# Nanobody design against a CarD-like RNAP-interacting domain

This site asked a binder to satisfy several kinds of chemistry at once: an exposed strand edge with free backbone hydrogen-bonding groups, flexible basic side chains beside a hydrophobic patch, and a partly polar helical face. The target was a CarD-like/TRCF RNAP-interacting domain-containing protein from Bacillales. All structures were computed, and every statement about binding is a prediction drawn from the modeled interface, with nothing measured.

Target sequence: MFEIGDVVIYSEHGLCKIDDICKKELFGETRLYYVLHPLGEQTLKISTPVDGKKKRIMRTMNREEAVELMDVFGKPGIDWVDDPKHRARAYQALVQSGDRQKIAEVAGALMDKKLNTDQKIYDQDRKILNHVQSILFRELSMALGISIDEVADQVEERILAATPQ

Starting nanobody: QVQLVESGGGLVQPGGSLRLSCAASGRTFDDDTTNWVRQPPGKGLEWVSGIDNDDDTITYADSVEGRFTIIRDNDKKMVYLQMTSLKTEDTAVYYCARTLSRAFLDRYEGQGTQVTVSS

The two are predicted to dock like this:
Amino acid sequence: MFEIGDVVIYSEHGLCKIDDICKKELFGETRLYYVLHPLGEQTLKISTPVDGKKKRIMRTMNREEAVELMDVFGKPGIDWVDDPKHRARAYQALVQSGDRQKIAEVAGALMDKKLNTDQKIYDQDRKILNHVQSILFRELSMALGISIDEVADQVEERILAATPQ
Amino acid sequence: QVQLVESGGGLVQPGGSLRLSCAASGRTFDDDTTNWVRQPPGKGLEWVSGIDNDDDTITYADSVEGRFTIIRDNDKKMVYLQMTSLKTEDTAVYYCARTLSRAFLDRYEGQGTQVTVSS
């Protein structure tokens, strides 16, 4: 159980702070809720049941977990889907899963495509990559104790080192 | 395949109330989050509120908290946005959407419903 003031990972919103733990009556039921907001965006208020059916809240990574996750970028990415609409749907579903390894694989695939072409990527690809970078790279930055720019540089290095010439 | 249809907009005076409806059909209603987003005149999309159709997770923008209430009716596969204490700033086209997150907002699933708050 998390405490007020804890920084957690909440679903697709990324790093959030727990502002309160309180009872709320919703839909004819009284339940205990976490009240939280995304870090960097204080204009949203999220209320989620403490005993909810879905595991939406995760603790932040420790350093050892972050080091292991960085290794994902040195491996072959997920399969590229040629059709942009199908690719967007597939990648959004993986990001929604909350699985850090799958999210890193999506980021790796999109970055690899961007690095191997001098052309801009599709708008949907850019939106997905920006979202994942704003969440996953910030979490890696915090766990590794380095800047987000340093995380991005290290990820790029690993992708380039894995790419055949 | 789920389709979302918005209704309930109209012209109202400041301080008034409206209830927007979002009708959903298809097998994925229970697995998805339903979101209300709005587009004020000449501006981009703003997230207003969201509700998970399978649990009791809810989200509000601070600008509408305490004035707007999101309501789910799983039997009718309906999501509502009860708006009270309306302000001229609330004037916008309101959309409901199944978007995965704020970063992936996609309003193409519906035509939206116009809310105009004017003296």

Residues are numbered sequentially along each chain, without an antibody numbering scheme. At the start, binder Ile58, Tyr60 and Asp62 made backbone hydrogen bonds with target Ser47, Lys45 and Thr43. An acidic binder loop, Asp52 to Asp56, faced target Arg31, Lys53, Lys54 and Arg56, while binder Ala103 and Phe104 lay against the helices. A script chose the replacements, and each variant was compared with its parent, the best design up to that point.

## 1. Thr59 to Asp

With binder Thr59 changed to Asp, the variant scored below the parent. Threonine had rested against target Ile46, in the middle of the paired strand. The variant could not be placed reliably on the target, perhaps because aspartate put a charge beside a hydrophobic side chain and is a poorer strand former.

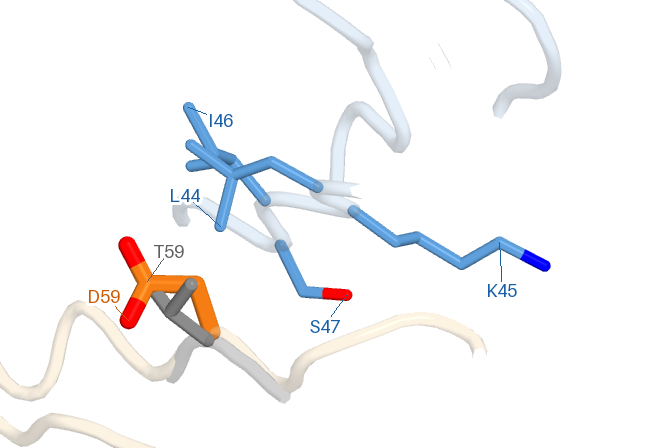
Binder Thr59 to Asp beside target Leu44, Lys45, Ile46 and Ser47, with the old side chain gray, the new one orange and target residues blue. Dashes in these pictures mark polar contacts in a single prediction; the text follows the consensus of the predictions, so the two can differ.

## 2. Asp55 to Tyr, Ile58 to Val, Ala103 to Gly

Changing binder Asp55 to Tyr, Ile58 to Val and Ala103 to Gly made predicted affinity fall sharply. The original residues had supplied, respectively, a salt bridge to target Arg56, contacts with target Leu26 and Ser47, and packing against target His131. No dependable binding arrangement emerged. Lost charge and reduced packing could both have contributed, but their effects were not separable.

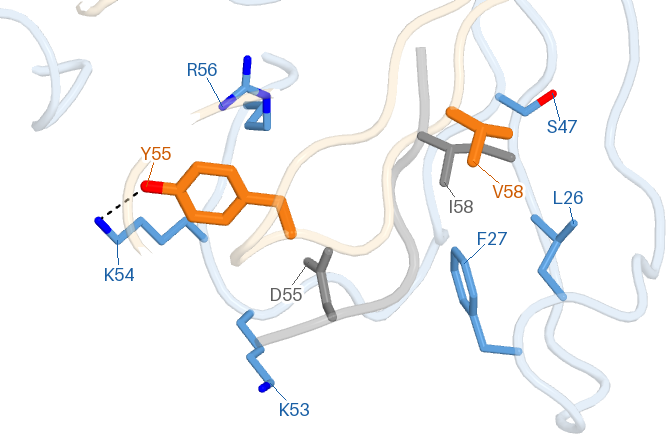
Binder Ile58 to Val and Asp55 to Tyr, with target Leu26, Phe27, Ser47 and Arg56.

## 3. Asp52 to Arg, Ile58 to Met, Leu105 to Pro

This variant combined binder Asp52 to Arg, Ile58 to Met and Leu105 to Pro, and came out behind in the prediction. Binder Asp52 had paired with target Lys54 and Arg56, binder Ile58 had touched target Leu26, and binder Leu105 had no consistent partner. The new complex was too uncertain to interpret. Arginine facing a basic patch was a plausible liability, although either accompanying replacement might have mattered.

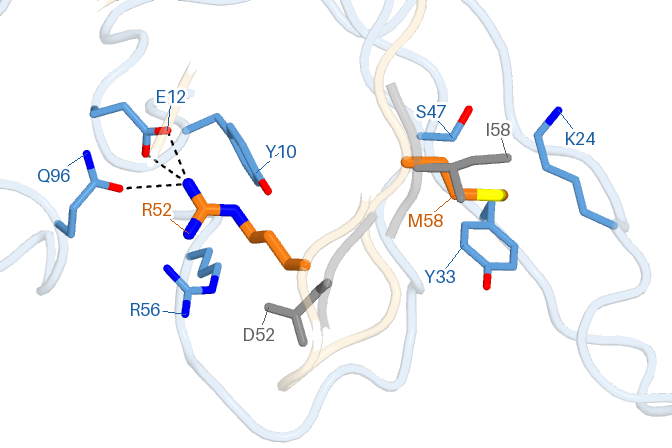
Binder Ile58 to Met and Asp52 to Arg, with target Glu12, Tyr33, Ser47 and Arg56.

## 4. Ala103 to Gln

Binder Ala103 to Gln was predicted to be harmful. The alanine methyl group had sat against target His131, whereas the glutamine variant found no convincing placement. A longer, flexible polar side chain may have been difficult to accommodate against this helix.

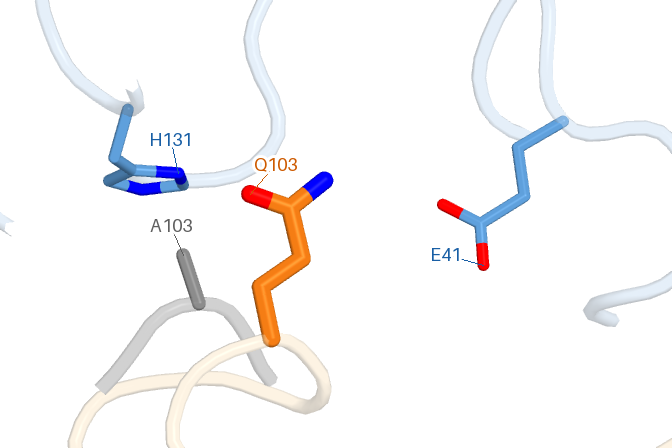
Binder Ala103 to Gln near target Glu41 and His131.

## 5. Asp55 to Met

When binder Asp55 alone was changed to Met, predicted affinity decreased greatly. Methionine could not reproduce the salt bridge to target Arg56, and the model no longer settled on a trustworthy complex. This suggested that the carboxylate helped locate the acidic loop, and that its removal could also have been enough to explain variant 2.

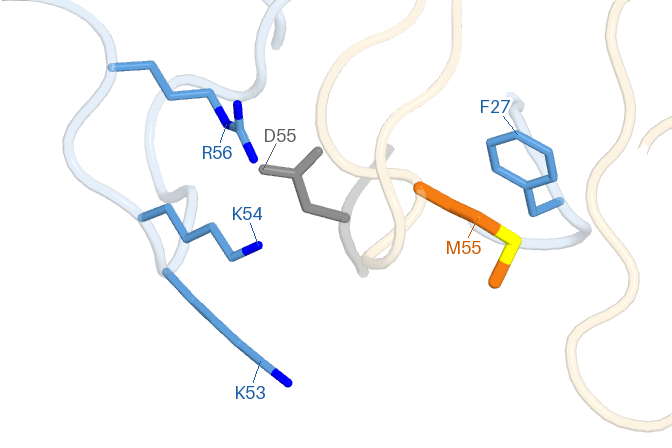
Binder Asp55 to Met with target Phe27, Lys53, Lys54 and Arg56.

## 6. Asp52 to Phe

Binder Asp52 to Phe scored about level with the parent and was not retained. Salt bridges to target Lys54 and Arg56 gave way to packing between phenylalanine and that arginine. Binder Asp54 also acquired a salt bridge to target Arg56, so a neighboring acid may have compensated for the missing charge.

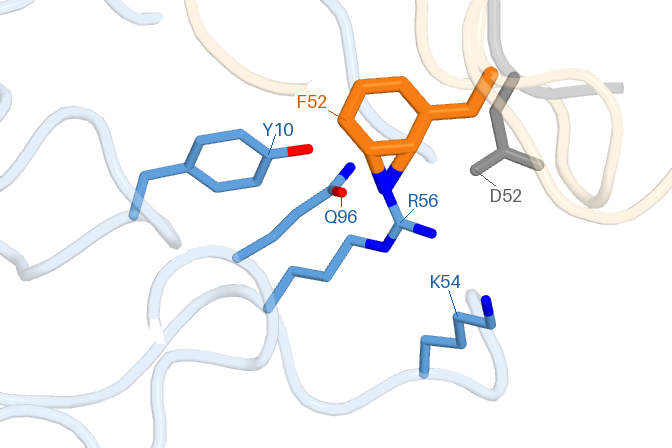
Binder Asp52 to Phe among target Tyr10, Lys54, Arg56 and Gln96.

## 7. Asp55 to Gly, Thr59 to Ser, Leu100 to Lys

Together, binder Asp55 to Gly, Thr59 to Ser and Leu100 to Lys scored far below the parent. They removed an acid paired with target Arg56, trimmed a side chain resting on target Ile46, and added charge where leucine had only grazed target Glu12, Gln92 and Gln96. New contacts could not be assigned reliably. The result fitted a need for binder Asp55 without clearing the other replacements.

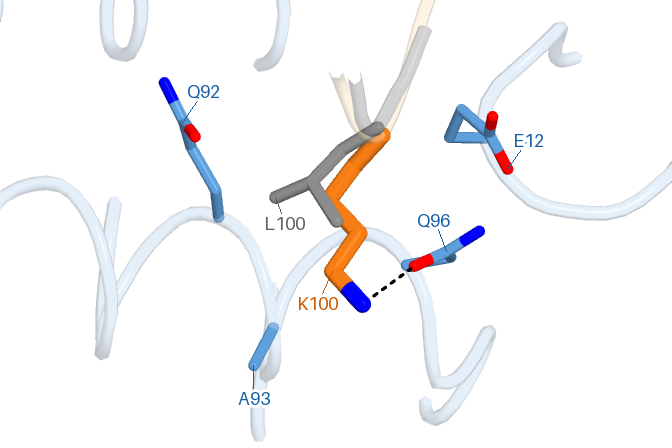
Binder Leu100 to Lys near target Glu12, Gln92, Ala93 and Gln96.

## 8. Thr33 to Glu

Changing binder Thr33 to Glu left predicted affinity essentially unchanged, and the parent stayed. A marginal contact with target Arg56 became a salt bridge. Binder Thr59 gained packing against target Leu44, while binder Asp52 lost its packing against target Arg56. That arginine already had acidic partners, which may have left little benefit for another.

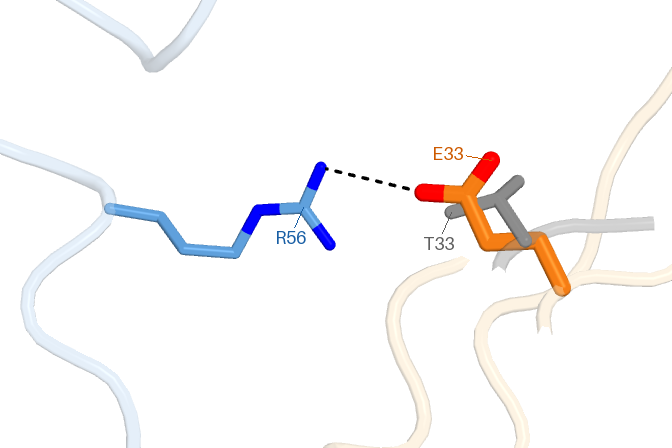
Binder Thr33 to Glu beside target Arg56.

## 9. Asp56 to Glu

On changing binder Asp56 to Glu, predicted affinity fell. Aspartate had lain against target Phe27 and Tyr33 and paired with target Arg31, close to the like charge of target Glu29. The glutamate variant gave no well-defined complex. Since charge was conserved, the extra methylene probably disturbed the fit among these neighbors or the shape of the loop.

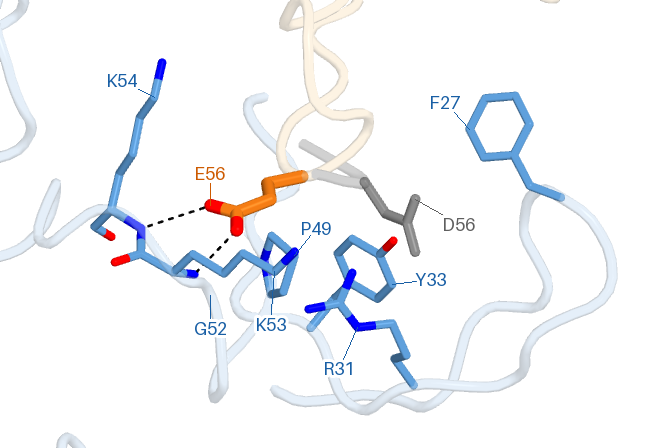
Binder Asp56 to Glu with target Phe27, Arg31 and Tyr33.

## 10. Ala103 to Pro

Binder Ala103 to Pro came out ahead in the prediction and was carried forward. Proline kept the contact with target His131. Elsewhere, binder Thr59 gained packing against target Leu44, and binder Asp52 lost packing against target Arg56. Those same shifts had brought no benefit in variant 8, so contacts alone did not explain the gain. Proline may have held the loop in a suitable conformation while remaining more compact than glutamine.

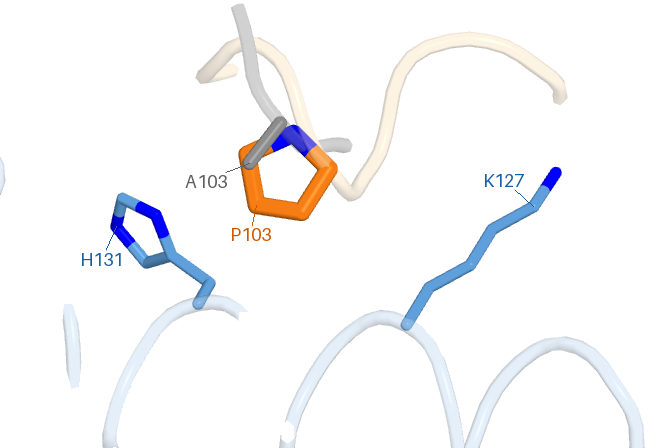
Binder Ala103 to Pro near target Lys127 and His131.

## 11. Thr57 to Ser, Arg102 to Tyr, Leu105 to Trp

With binder Thr57 to Ser, Arg102 to Tyr and Leu105 to Trp, predicted affinity rose, and this variant became the parent. Serine preserved threonine's hydrogen bond and packing with target Thr48 and extended both kinds of contact to target Arg56. Where arginine had only skimmed target Glu41 and Gln42 in the parent, tyrosine lay against target His13, Gln42 and Leu44, a mixed surface suited to an aromatic ring with a polar tip.

Tryptophan, like the leucine before it, made no persistent target contact. Binder Asp52 regained packing against target Arg56, and binder Phe104 reached target His131. Serine and tyrosine offered the most visible explanations, but no replacement was isolated.

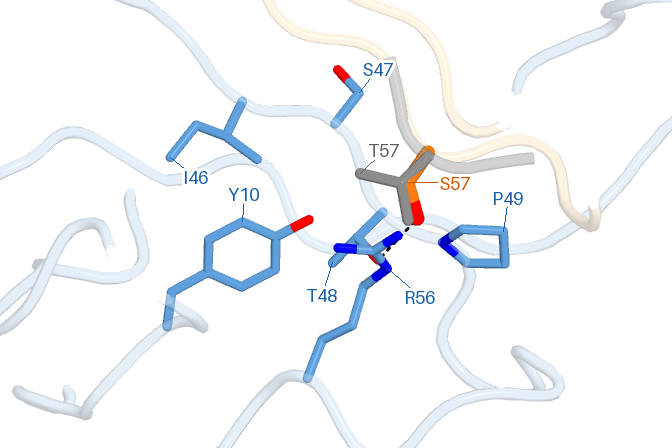
Binder Thr57 to Ser with target Tyr10, Thr48 and Arg56.

## 12. Phe104 to Glu

The variant carrying binder Phe104 to Glu scored below its parent. The ring had packed against target His131, while glutamate made only glancing contact with target Gln92 and Gln124. Binder Tyr102 exchanged target Gln42 for His131, and binder Trp47 met target His13. These adjustments apparently could not make up for removing a large nonpolar group from the helical face.

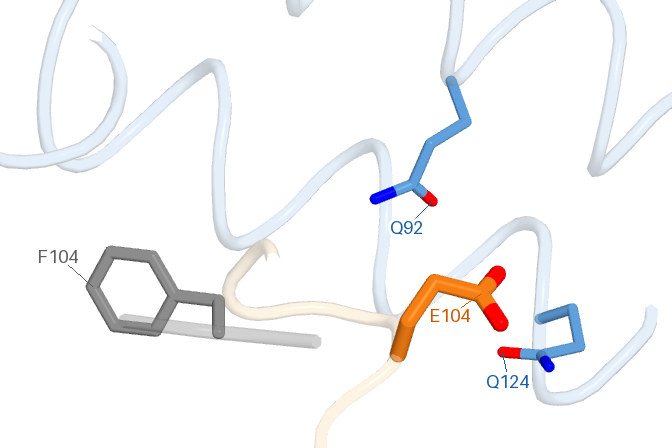
Binder Phe104 to Glu near target Gln92 and Gln124, with the old binder superimposed on the new pose.

## 13. Asp52 to Arg, Tyr102 to Arg, Trp105 to Leu

Binder Asp52 to Arg, Tyr102 to Arg and Trp105 to Leu were jointly predicted to be very harmful. At binder position 52, salt bridges to target Lys54 and Arg56 were lost, and arginine paired with target Glu12 while lying close to the positive charge of target Arg56. Binder Arg102 paired with target Glu41 but gave up the packing against target His13, Gln42 and Leu44. Binder position 105 still had no steady partner.

Binder Asp54 gained a salt bridge to target Arg56, and binder Ser57 a hydrogen bond to target Tyr10. Repulsion and lost aromatic packing may have outweighed all these new polar contacts, in unknown proportions.

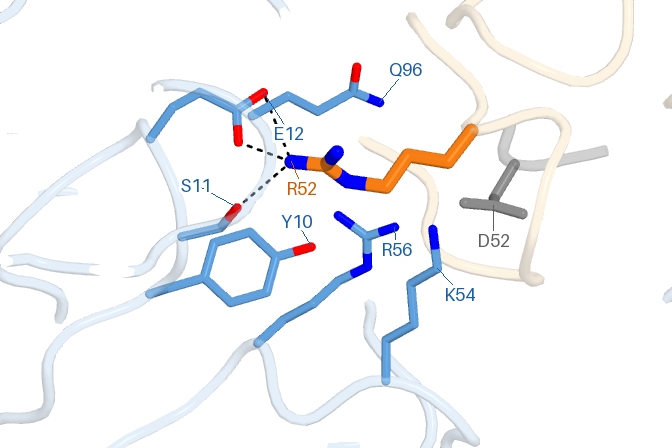
Binder Asp52 to Arg with target Tyr10, Glu12, Lys54 and Arg56.

## 14. Asp52 to Gly

Binder Asp52 to Gly was predicted to be harmless, but offered no advantage and was not kept. Glycine surrendered the salt bridges to target Lys54 and Arg56 and scarcely reached the latter. Binder Trp47 gained contact with target His13, while binder Asp62 lost packing against target Leu44. As with phenylalanine, the implication was that this acid contributed less than its contacts suggested.

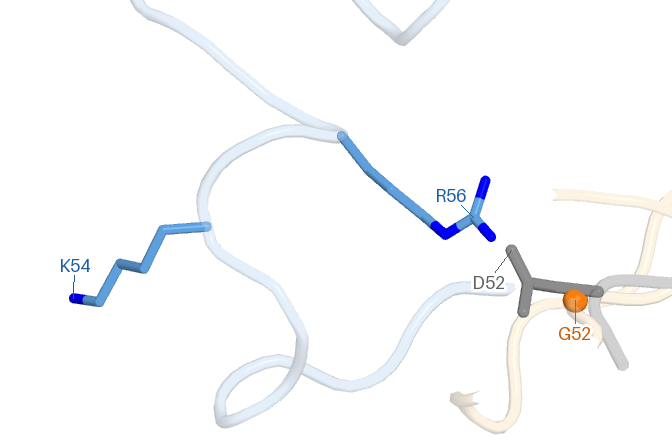
Binder Asp52 to Gly beside target Lys54 and Arg56.

## 15. Ser57 to Asp

Changing binder Ser57 to Asp produced a near tie in the prediction, so serine remained. Aspartate kept the contacts with target Thr48, added a hydrogen bond to target Tyr10, and engaged target Arg56 through a salt bridge. Binder Asp52 stopped packing against that arginine. The cost of desolvating another acid may have canceled the added attraction, much as at binder position 33.

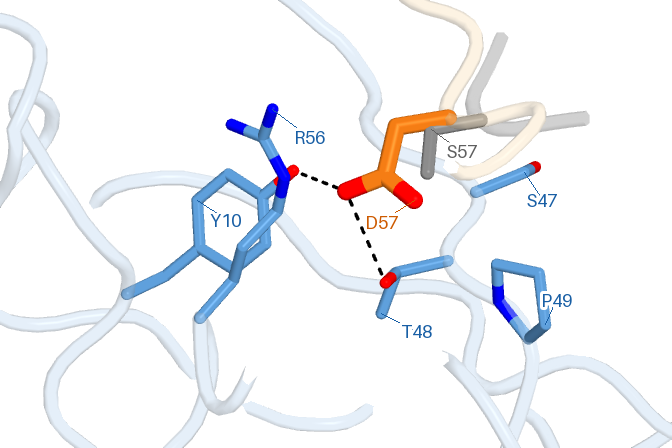
Binder Ser57 to Asp among target Tyr10, Thr48 and Arg56.

## 16. Asp56 to Ile, Ser101 to Asn, Phe104 to Gly

After binder Asp56 to Ile, Ser101 to Asn and Phe104 to Gly, predicted affinity decreased. Isoleucine lay against target Leu26 and Phe27 but could not pair with target Arg31. Asparagine lost serine's contact with target Glu12 and hydrogen bond to target Gln96, and glycine lost the ring's contact with target His131. Binder Asp55 also traded its salt bridge to target Arg56 for hydrogen bonds to the backbone of target Lys53 and Lys54. With both loops altered, no single cause could be assigned.

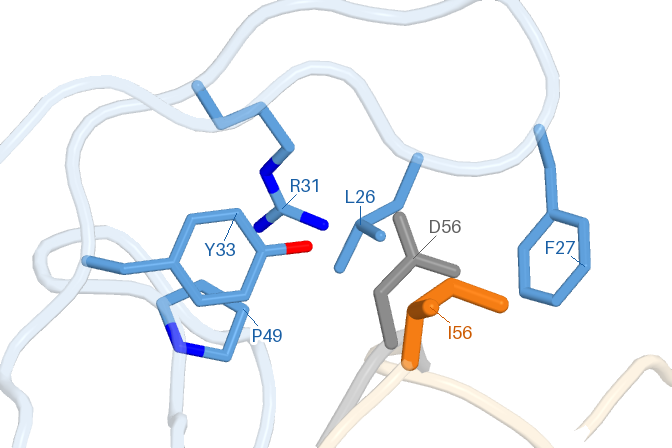
Binder Asp56 to Ile with target Leu26, Phe27, Arg31 and Tyr33.

## 17. Ile58 to Met

On its own, binder Ile58 to Met was predicted to be helpful, and it was retained. In the parent, isoleucine had touched target Phe27. Methionine instead reached target Leu26 and Tyr33 while preserving the backbone hydrogen bond to target Ser47, and binder Asp62 gained a hydrogen bond to the backbone of target Leu44. The longer, unbranched side chain probably fitted this hydrophobic patch better. The setback in variant 3 therefore more likely came from the accompanying replacements or the different parent.

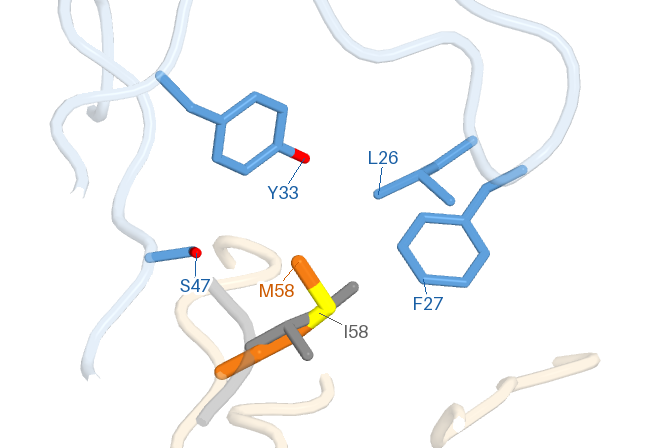
Binder Ile58 to Met with target Leu26, Phe27, Tyr33 and Ser47.

## The resulting design

Variant 17 was the best design overall and scored far above the starting nanobody in the prediction. It carried Thr57 to Ser, Ile58 to Met, Arg102 to Tyr, Ala103 to Pro and Leu105 to Trp, and its interface was modeled with confidence.

Final sequence: QVQLVESGGGLVQPGGSLRLSCAASGRTFDDDTTNWVRQPPGKGLEWVSGIDNDDDSMTYADSVEGRFTIIRDNDKKMVYLQMTSLKTEDTAVYYCARTLSYPFWDRYEGQGTQVTVSS

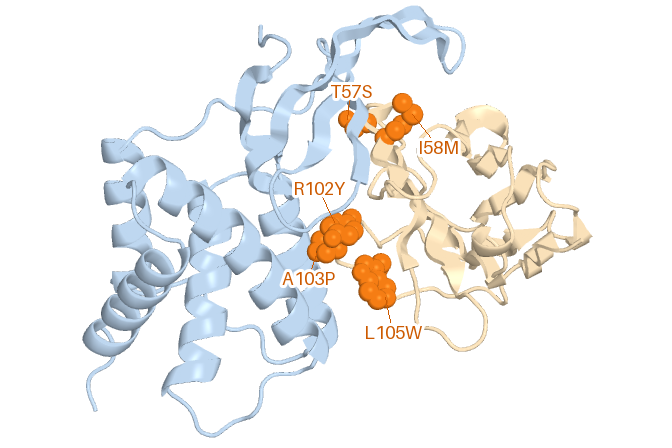
The whole final complex, with the target pale blue, the binder pale orange and side chains that differ from the start as orange spheres.

## What this target wants from a binder

The predictions favored designs that kept the backbone of binder positions 58, 60 and 62 paired with target Ser47, Lys45 and Thr43. Along that binder strand, they favored a small hydrogen-bonding residue at 57, a flexible hydrophobic methionine at 58, and threonine at 59 against target Ile46.

At the basic patch, placement of charge appeared to matter more than its amount. The models favored binder Asp55 opposite target Arg56 and binder Asp56 opposite target Arg31. Binder position 52 tolerated phenylalanine or glycine, and extra acids at 33 or 57 brought no predicted gain.

In the binder's other contact loop, the preferred arrangement was a compact proline at 103 against target His131 and phenylalanine at 104, which finally lay against target Gln92, Val95, Ile128 and His131. Binder Tyr102 covered target His13, Gln42 and Leu44, although it arrived together with Ser57 and Trp105 and its individual value remained uncertain.

The predictions argued against removing the binder's acid at 55, lengthening the one at 56, introducing an acid at 59 or 104, and placing a long polar side chain at 103. Arginine at 52 also looked unfavorable, though it was tested only in combinations.